# Editing a nanobody against a type I restriction enzyme specificity protein

An exposed β-strand poses a mixed chemical problem: its backbone offers hydrogen bonds, while the greasy, polar and charged side chains around it each call for different partners. This site lies on a type I restriction enzyme specificity protein from Mycoplasmatota, possibly a single domain of it. All structures and binding outcomes here were predicted by computation, and none came from an assay.

Target: MDENKGEYPVYSSQTTNNGEIGKLNYYMFDGEYVTWTTDGYYAGTFYYRNEKFSATTHCGVLSVKRGQKLLPKFLYYYLTYDSVNLKNSIVGTIPLFTSEMVSSIKIPIPSIDTQNKIVKILDRFSELTEGTKNSLPKEIKLRKQQYEYYKNKLLDFPKQ

Starting nanobody: QVQLVESGGGLAKPGGSLRLSCVATGTSVKGLTAGWYRQAPGKDRELVAEIYIGGYTYYADSVKGRFTISRDDAKNAVYLQMSDLKSEDTAVYYCNIAIMDDDGIIRIKRSYWGQGTRVTVSS

Backbone model:
């Protein structure tokens, strides 16, 4: 932990600073991944990563195998959506979000074209939400509500 | 089939030393995150130390300066050198490694654990 002198991020279970707790001169992963916080108050917070990085035991990591018809960014959006619905459906907090729980999530695989369209739309709304950081509090709240509404609408697939 | 076997636990007096060993079979520990956790009776399992590729390490505050984690790739083993032992160090110690496993169309990081080795520190 005191060796935070490299250029590659280390991710753990915090949600501040994009999940980064420090940097090291090495990396465990290189490429497109979905990571998530496995514990803590905000357990089940998902991130899209496309970089060189490392993860502690408090940070879940998954990737899509080469040649599969599932976009990592679509998977990221879906897992984020699904985890919010789980949290809204229970009383209290989720203390852990384990790899076994993520493995049990049924992932819809619509056509690549549909996945790309959904990702493009959600990326655009995410950019608009980011672009209003310095706006009035009421406008920021409205933009976030719009983003959540469209995310829920676009990702509510029938379960198999 | 990944298996981790801890050894080196036992009875120690305060101020004493023990060296825990964790030998892996079914995988190489080279390039993997490995760590030691402990669980005292009636308490949650807690992280003690981790070692990463490149020799970078992490230690819980309660053990900094007293415990040292290391790895020997040739013996496929992870070690925890414990010095200046205290009664609060009494626990079952578990070895852990994390591996990216195949899971259908994805690969996902999973933790593997040993059965534990008991350390008792008492006068």
């Amino acid at each position: 932990m005191d060796e935070n002198k490299g250029e590659y991020p280390v991710y753990s279970s915090q949600t501040t600073n994009n999940g980064e707790i420090g940097k090291l001169n090495y990396y465990m992963f290189d490429g497109e991944y979905v990571t998530w916080t496995t514990d803590g108050y905000y357990a089940g917070t998902f991130y899209y990563r496309n970089e060189k990085f490392s993860a502690t035991t408090h940070c879940g990591v998954l990737s899509v195998k080469r040649g599969q018809k599932l976009l990592p960014k679509f998977l990221y959006y879906y897992l984020t959506y699904d985890s919010v619905n789980l949290k809204n459906s229970i009383v209290g907090t989720i203390p852990l979000f384990t790899s076994e729980m993520v493995s049990s999530i049924k992932i819809p695989i619509p056509s690549i074209d549909t996945q790309n369209k959904i990702v493009k739309i959600l990326d655009r709304f995410s950019e608009l939400t980011e672009g209003t950081k310095n706006s009035l509090p009421k406008e920021i709240k409205l933009r976030k509500q719009q983003y959540e509404y469209y995310k829920n609408k676009l990702l509510d697939f029938p379960k198999q | 089939q990944v298996q981790l076997v801890e050894s080196g636990g036992g009875l120690a007096k305060p101020g004493g030393s023990l060296r825990l060993s964790c030998v892996a079979t079914g995988t190489s520990v080279k390039g993997l995150t490995a760590g030691w956790y402990r669980q005292a009776p009636g308490k949650d399992r807690e992280l003690v130390a981790e070692i990463y590729i490149g020799g970078y390490t992490y230690y819980a505050d309660s053990v900094k300066g007293r415990f040292t984690i290391s790895r020997d790739d040739a013996k496929n083993a992870v070690y925890l050198q414990m010095s200046d032992l205290k009664s609060e160090d009494t626990a079952v110690y578990y070895c852990n490694i994390a591996i990216m496993d195949d899971d259908g169309i994805i690969r996902i990081k999973r933790s593997y654990w040993g059965q534990g080795t008991r350390v008792t520190v008492s006068s």

Numbering is sequential along each chain, rather than by an antibody scheme. Every edit was made to the nanobody, starting from the running best.

## Round 1: Thr33Ser + Tyr52Trp + Tyr56Phe

In CDR1, Thr33 grazed target Met28, Ala55 and Thr57. In CDR2, Tyr52 rested on target Tyr26, and Tyr56 on Leu24, Asn25 and Tyr26. The combination was predicted to be neutral. Ser33 stayed marginal, Trp52 reached target Val10 and Thr56, and Phe56 kept only Leu24, so gains may have offset losses.

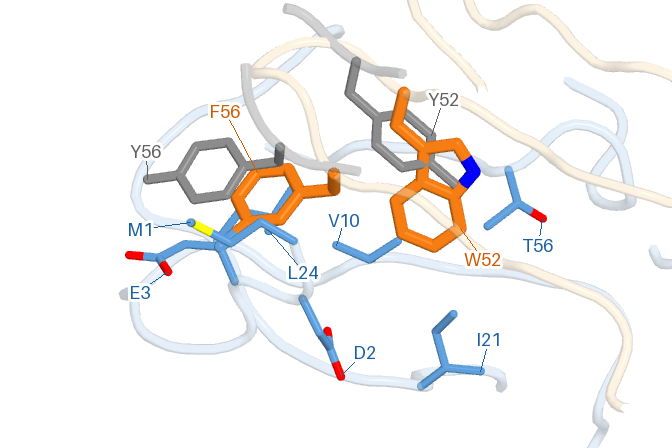
Tyr52Trp and Tyr56Phe near target Val10, Leu24 and Thr56, with old side chains gray, new ones orange and target residues blue. The close-ups each come from a single predicted structure, whose polar contacts are dashed; the text follows the consensus of the predictions, so the two can differ.

## Round 2: Tyr52Trp

This time Tyr52, which lay against target Tyr26, was changed alone. The prediction was again neutral. The larger ring met target Val10, Leu24 and Ser54 instead, apparently trading one surface for a comparable one.

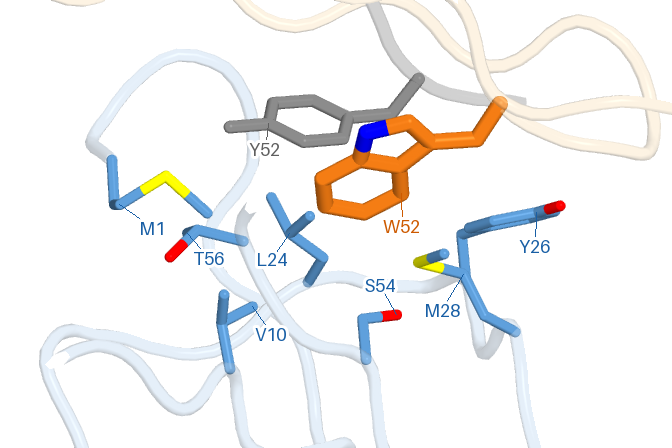
Tyr52Trp with target Val10, Leu24, Tyr26 and Ser54.

## Round 3: Lys109Arg

CDR3's Lys109 hydrogen-bonded to the backbone of target Thr56 and Cys59. It also leaned on target Val61, and its own backbone bonded to Val61 and Ser99. Arginine was predicted to be neutral. It added packing and a hydrogen bond at target Ala55 but lost the Ser99 bond, probably filling much the same role.

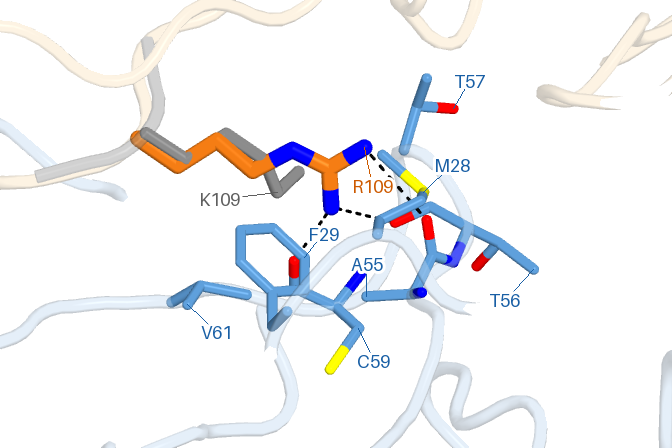
Lys109Arg among target Ala55, Thr56, Cys59 and Val61.

## Round 4: Asp103Leu

Asp103 in CDR3 made a hydrogen bond to target Ser103. This edit came out neutral in the prediction. Leucine packed against the serine instead, and binder Arg110 also lost its bond there. With new contacts appearing elsewhere, those two bonds seemed replaceable.

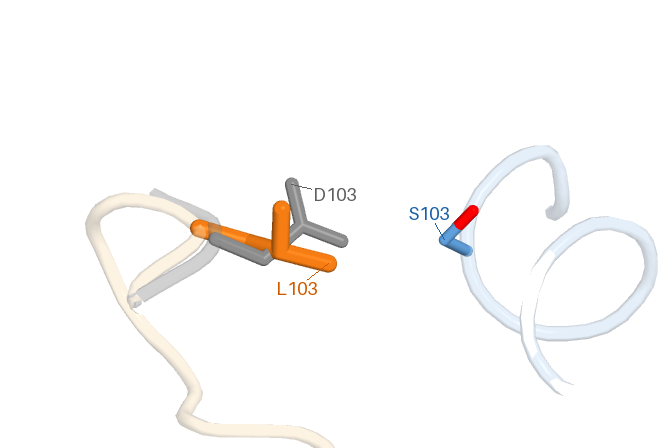
Asp103Leu beside target Ser103.

## Round 5: Lys109Asp

This edit reversed the charge of the lysine that bonded to the backbone of target Thr56 and Cys59. The predicted effect was neutral. Aspartate lost those bonds but kept the packing and backbone pairing with target Val61, suggesting that the pairing mattered more than the charge.

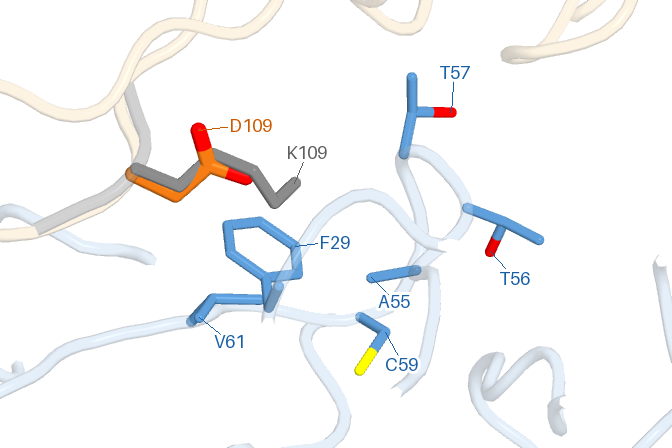
Lys109Asp with target Thr56, Cys59 and Val61.

## Round 6: Tyr52Arg

A flexible cation replaced the CDR2 ring that touched target Tyr26. It too was predicted to be neutral. Arginine packed on Tyr26 and hydrogen-bonded to it, while binder Glu50 lost its bond to target Thr57. Position 52 apparently did not require an aromatic.

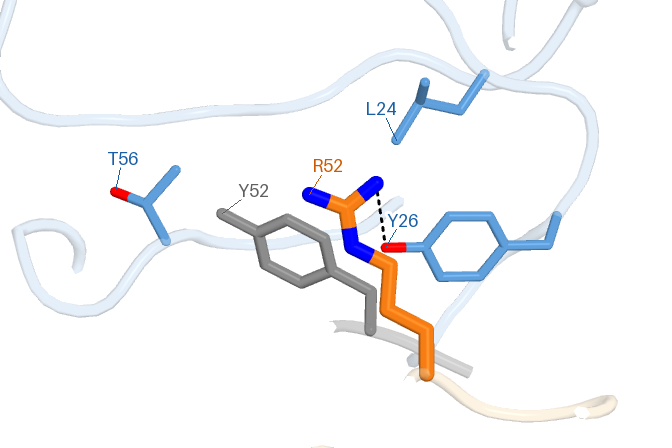
Tyr52Arg near target Leu24, Tyr26 and Thr56.

## Round 7: Asp102Leu

CDR3's Asp102 lay against target Lys65 and formed a salt bridge with it. Leucine was predicted to be deleterious. It kept the packing but offered the lysine's charge no partner, the likely cost. Binder Ile106 also left target Ser63, and new packing elsewhere did not compensate.

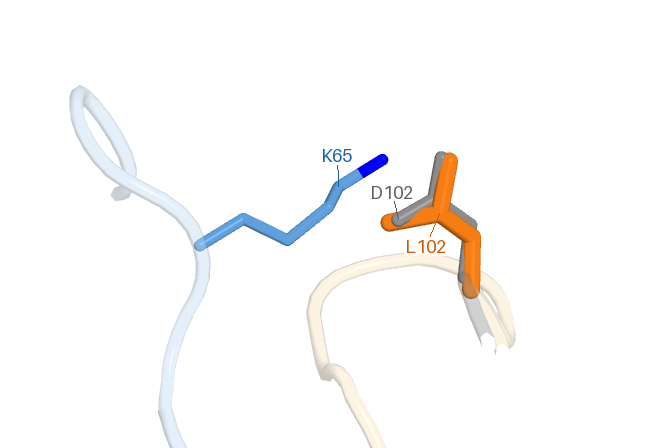
Asp102Leu beside target Lys65.

## Round 8: Glu50Ser

Glu50 in CDR2 both touched and hydrogen-bonded to target Thr57. Shortening it was predicted to be neutral. Serine had no lasting target contact, though binder Thr33 gained one with target Met28. Glutamate may have gained little from its bond after paying to shed water.

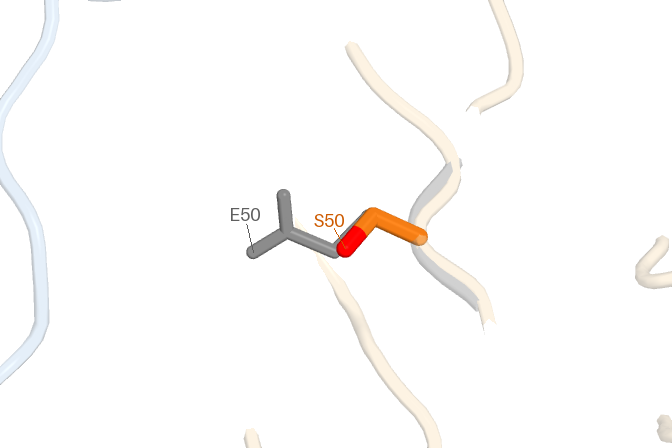
Glu50Ser, with the old binder laid onto the new pose and no target residue close enough to draw.

## Round 9: Ile53Val + Tyr56Ile + Asp102Ser

Ile53 touched target Tyr26, Tyr56 covered target Leu24 through Tyr26, and Asp102 paired with target Lys65. Together, the edits were predicted to be neutral. Val53 only brushed Tyr26, Ile56 kept Tyr26 alone, and Ser102 hydrogen-bonded to Lys65. Set against round 7, this hinted that a polar partner might suffice for the lysine, though the serine was never tested alone.

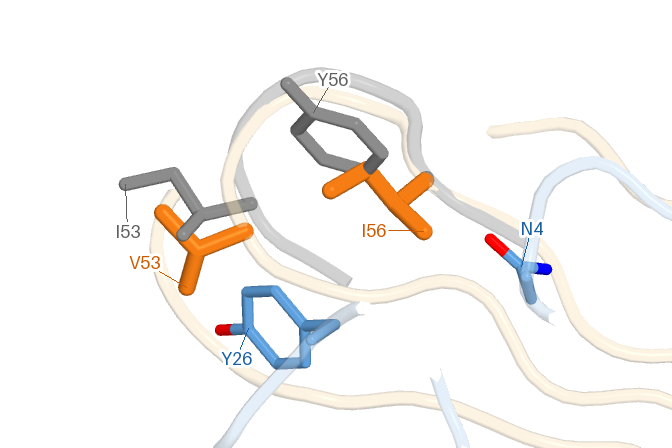
Tyr56Ile and Ile53Val near target Asn4 and Tyr26, with the old binder laid onto the new pose.

## Round 10: Ile106Phe

Ile106 in CDR3 rested on target Ser63. Phenylalanine was neutral by prediction, so the starting design remained the running best. The ring reached target Leu62, Val64, Leu70, Leu75 and Ile107. The contacts did not explain why so much hydrophobic packing brought no gain.

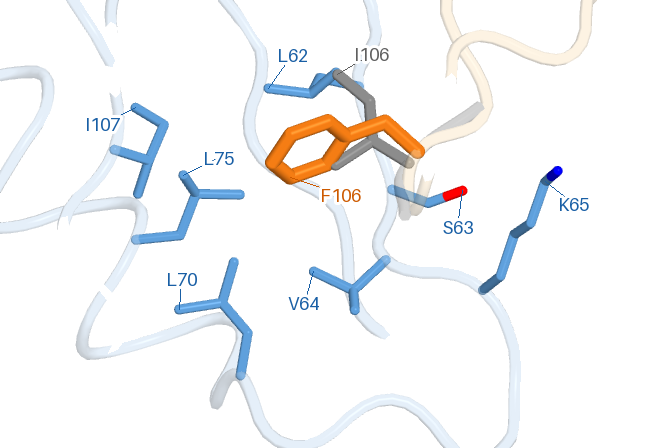
Ile106Phe among target Leu62, Val64, Leu70, Leu75 and Ile107.

## Round 11: Tyr58Glu

Tyr58 in CDR2 had no consistent contact with the target. Glutamate was predicted to be beneficial, and this design became the running best. Glu58 made no stable contact either, although binder Ile53 gained packing on target Tyr27. Removing the ring may have let CDR2 settle differently, but the contacts left the cause unclear.

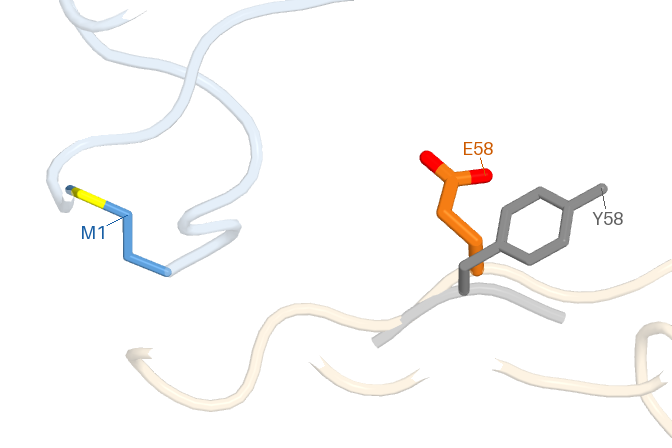
Tyr58Glu near target Met1.

## Round 12: Asn96Lys

Asn96, at the base of CDR3, only skimmed target Thr57. A neutral outcome was predicted. Lysine was just as peripheral, so its charge probably had little to act on.

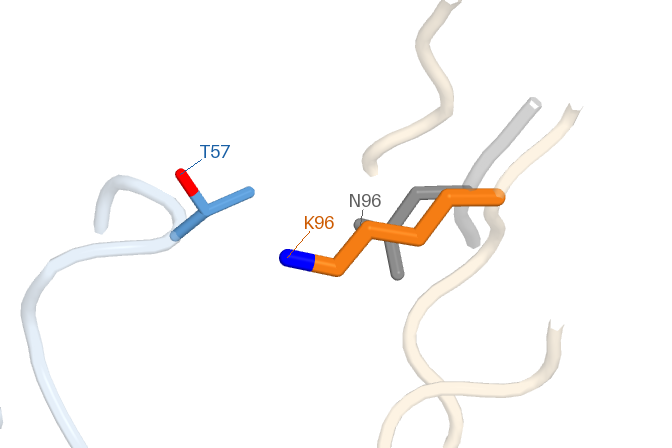
Asn96Lys near target Thr57.

## Round 13: Met100Tyr

CDR3's Met100 nestled against target Phe29 and Val61. The edit was predicted to be deleterious. Tyrosine kept both contacts, added target Tyr33 and Leu62, and hydrogen-bonded to Ser63. Meanwhile, binder Ile53 lost target Tyr27, and Lys109 lost its backbone bond to target Ser99. The rigid ring may have crowded a spot that flexible methionine fitted, despite touching more of it.

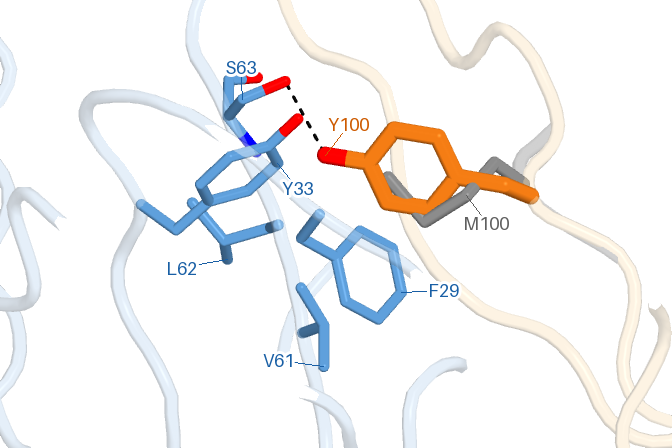
Met100Tyr among target Phe29, Tyr33, Val61, Leu62 and Ser63.

## Round 14: Tyr52Arg + Asp103Asn + Ile108Asp

In the running best, Tyr52 touched target Thr56 and Asp103 bonded to target Ser103. CDR3's Ile108 sat against target Trp36, Leu62, Ser99 and Val102. The set was predicted to be strongly deleterious, and no reliable binding pose emerged. Charge in Ile108's largely hydrophobic pocket was the main suspect, since positions 52 and 103 had tolerated edits before, but no variant isolated it.

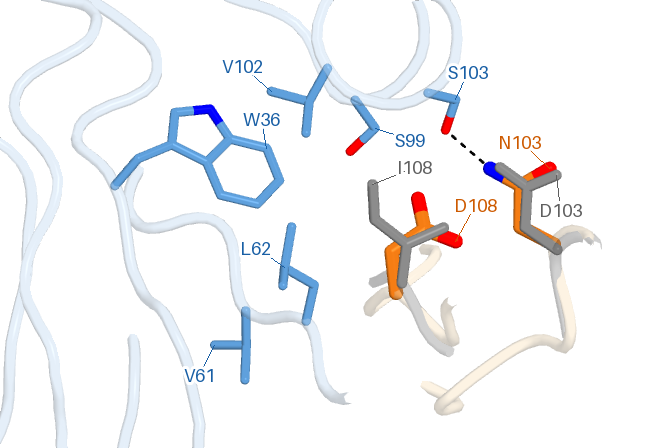
Ile108Asp and Asp103Asn with target Trp36, Leu62, Val102 and Ser103.

## Round 15: Asp102Thr + Gly104Asp + Ile106Lys

Asp102 formed the salt bridge to target Lys65, Gly104's backbone bonded to that lysine, and Ile106 touched target Ser63. The prediction was strongly deleterious, and the nanobody could not be placed with confidence. Losing the salt bridge, stiffening the loop at glycine, or putting charge beside hydrophobic target residues could each have contributed.

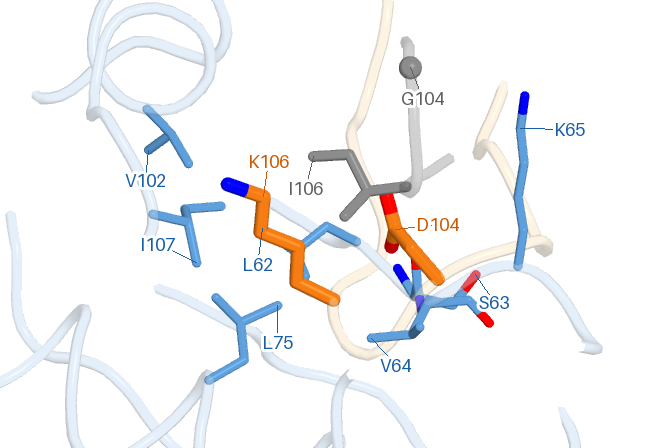
Ile106Lys and Gly104Asp near target Leu62, Ser63, Val64 and Lys65, with the variant laid onto the earlier design's pose.

## Round 16: Glu58Leu

Glu58, carried forward from round 11, still had no steady partner on the target. Leucine was predicted to be beneficial and joined the running best. It packed against target Glu3 and Ile21, probably suiting a surface that neither tyrosine nor glutamate had held. Framework Tyr37 also gained contacts with target Thr57, while binder Glu50, Tyr52 and Ile53 lost some packing.

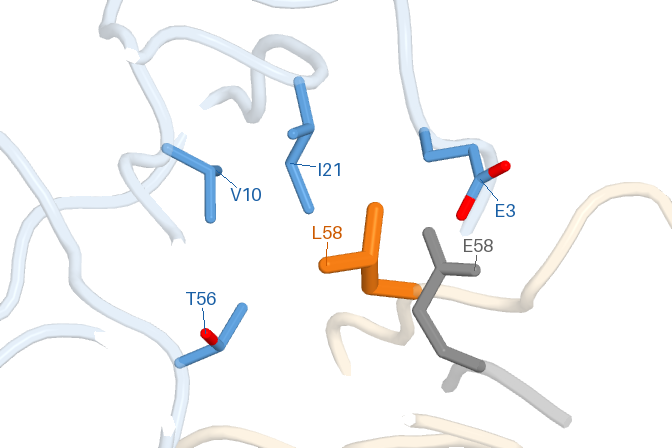
Glu58Leu with target Glu3, Val10 and Ile21.

## Round 17: Arg107Thr

CDR3's Arg107 paired its backbone with target Ser63 and leaned on Lys65. Threonine was predicted to be neutral. The Lys65 contact disappeared but the pairing survived, suggesting that this position worked mainly through its backbone.

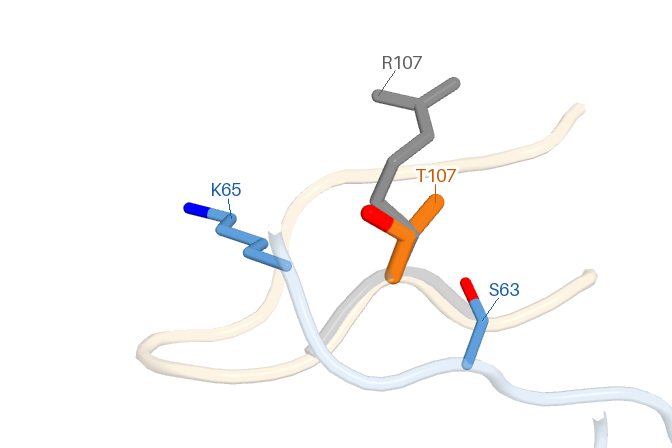
Arg107Thr with target Ser63 and Lys65.

## Round 18: Thr33Pro + Lys109Arg + Arg110His

Thr33 now touched target Met28, and Lys109 bonded to the backbone of target Thr56, Cys59 and Val61. CDR3's Arg110 made a salt bridge to target Glu100 and a hydrogen bond to Ser103. The trio was predicted to be beneficial, and all three edits were kept.

Pro33 packed on target Met28 and Thr57, Arg109 added Ala55, and His110 traded the old contacts for packing and a hydrogen bond at Ser99. Binder Leu58 also reached target Val10. A closer overall fit was a plausible cause, but no single edit could be credited, and Lys109Arg alone had been neutral in an earlier background.

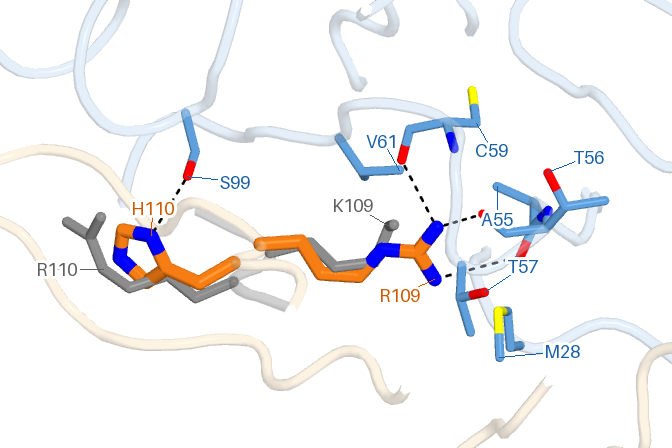
Lys109Arg and Arg110His with target Ala55, Thr56, Cys59, Val61 and Ser99.

## The overall best design

The best design carried Thr33Pro + Tyr58Leu + Lys109Arg + Arg110His. It was predicted to bind far better than the start, with a confidently modelled interface.

Final nanobody: QVQLVESGGGLAKPGGSLRLSCVATGTSVKGLPAGWYRQAPGKDRELVAEIYIGGYTLYADSVKGRFTISRDDAKNAVYLQMSDLKSEDTAVYYCNIAIMDDDGIIRIRHSYWGQGTRVTVSS

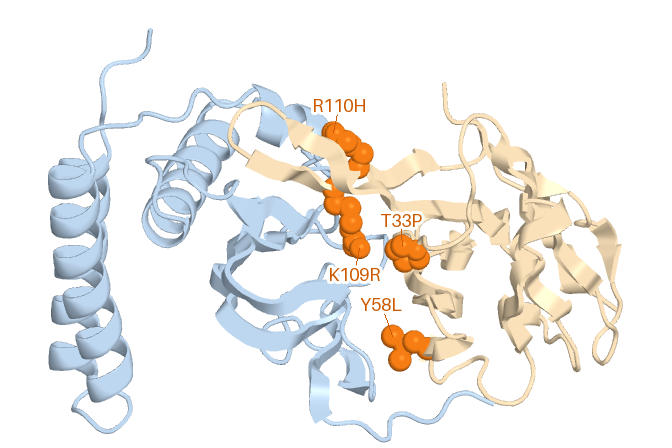
The final complex, with the target pale blue, the binder pale orange and side chains that differ from the start as orange spheres.

## What this target wants

The predictions favored a CDR3 whose backbone, at positions 105, 107 and 109, paired with target Lys65, Ser63 and Val61. Along it, they favored flexible methionine at 100 and a polar partner for Lys65 at 102, with aspartate the best supported. Hydrophobic Ile108 against target Trp36, Leu62 and Val102, along with Gly104 and a nonpolar residue at 106, looked worth keeping, though the evidence came partly or wholly from combined edits.

Outside CDR3, the predictions favored leucine at 58, facing target Val10 and Ile21. Pro33, Arg109 and His110 were favored as a set. Positions 50, 52, 96, 103 and 107 tolerated the single edits tried.

The predictions argued against leucine at 102, tyrosine at 100 and, less certainly, charge at 106 or 108. Extra contacts alone did not guarantee a better predicted binder.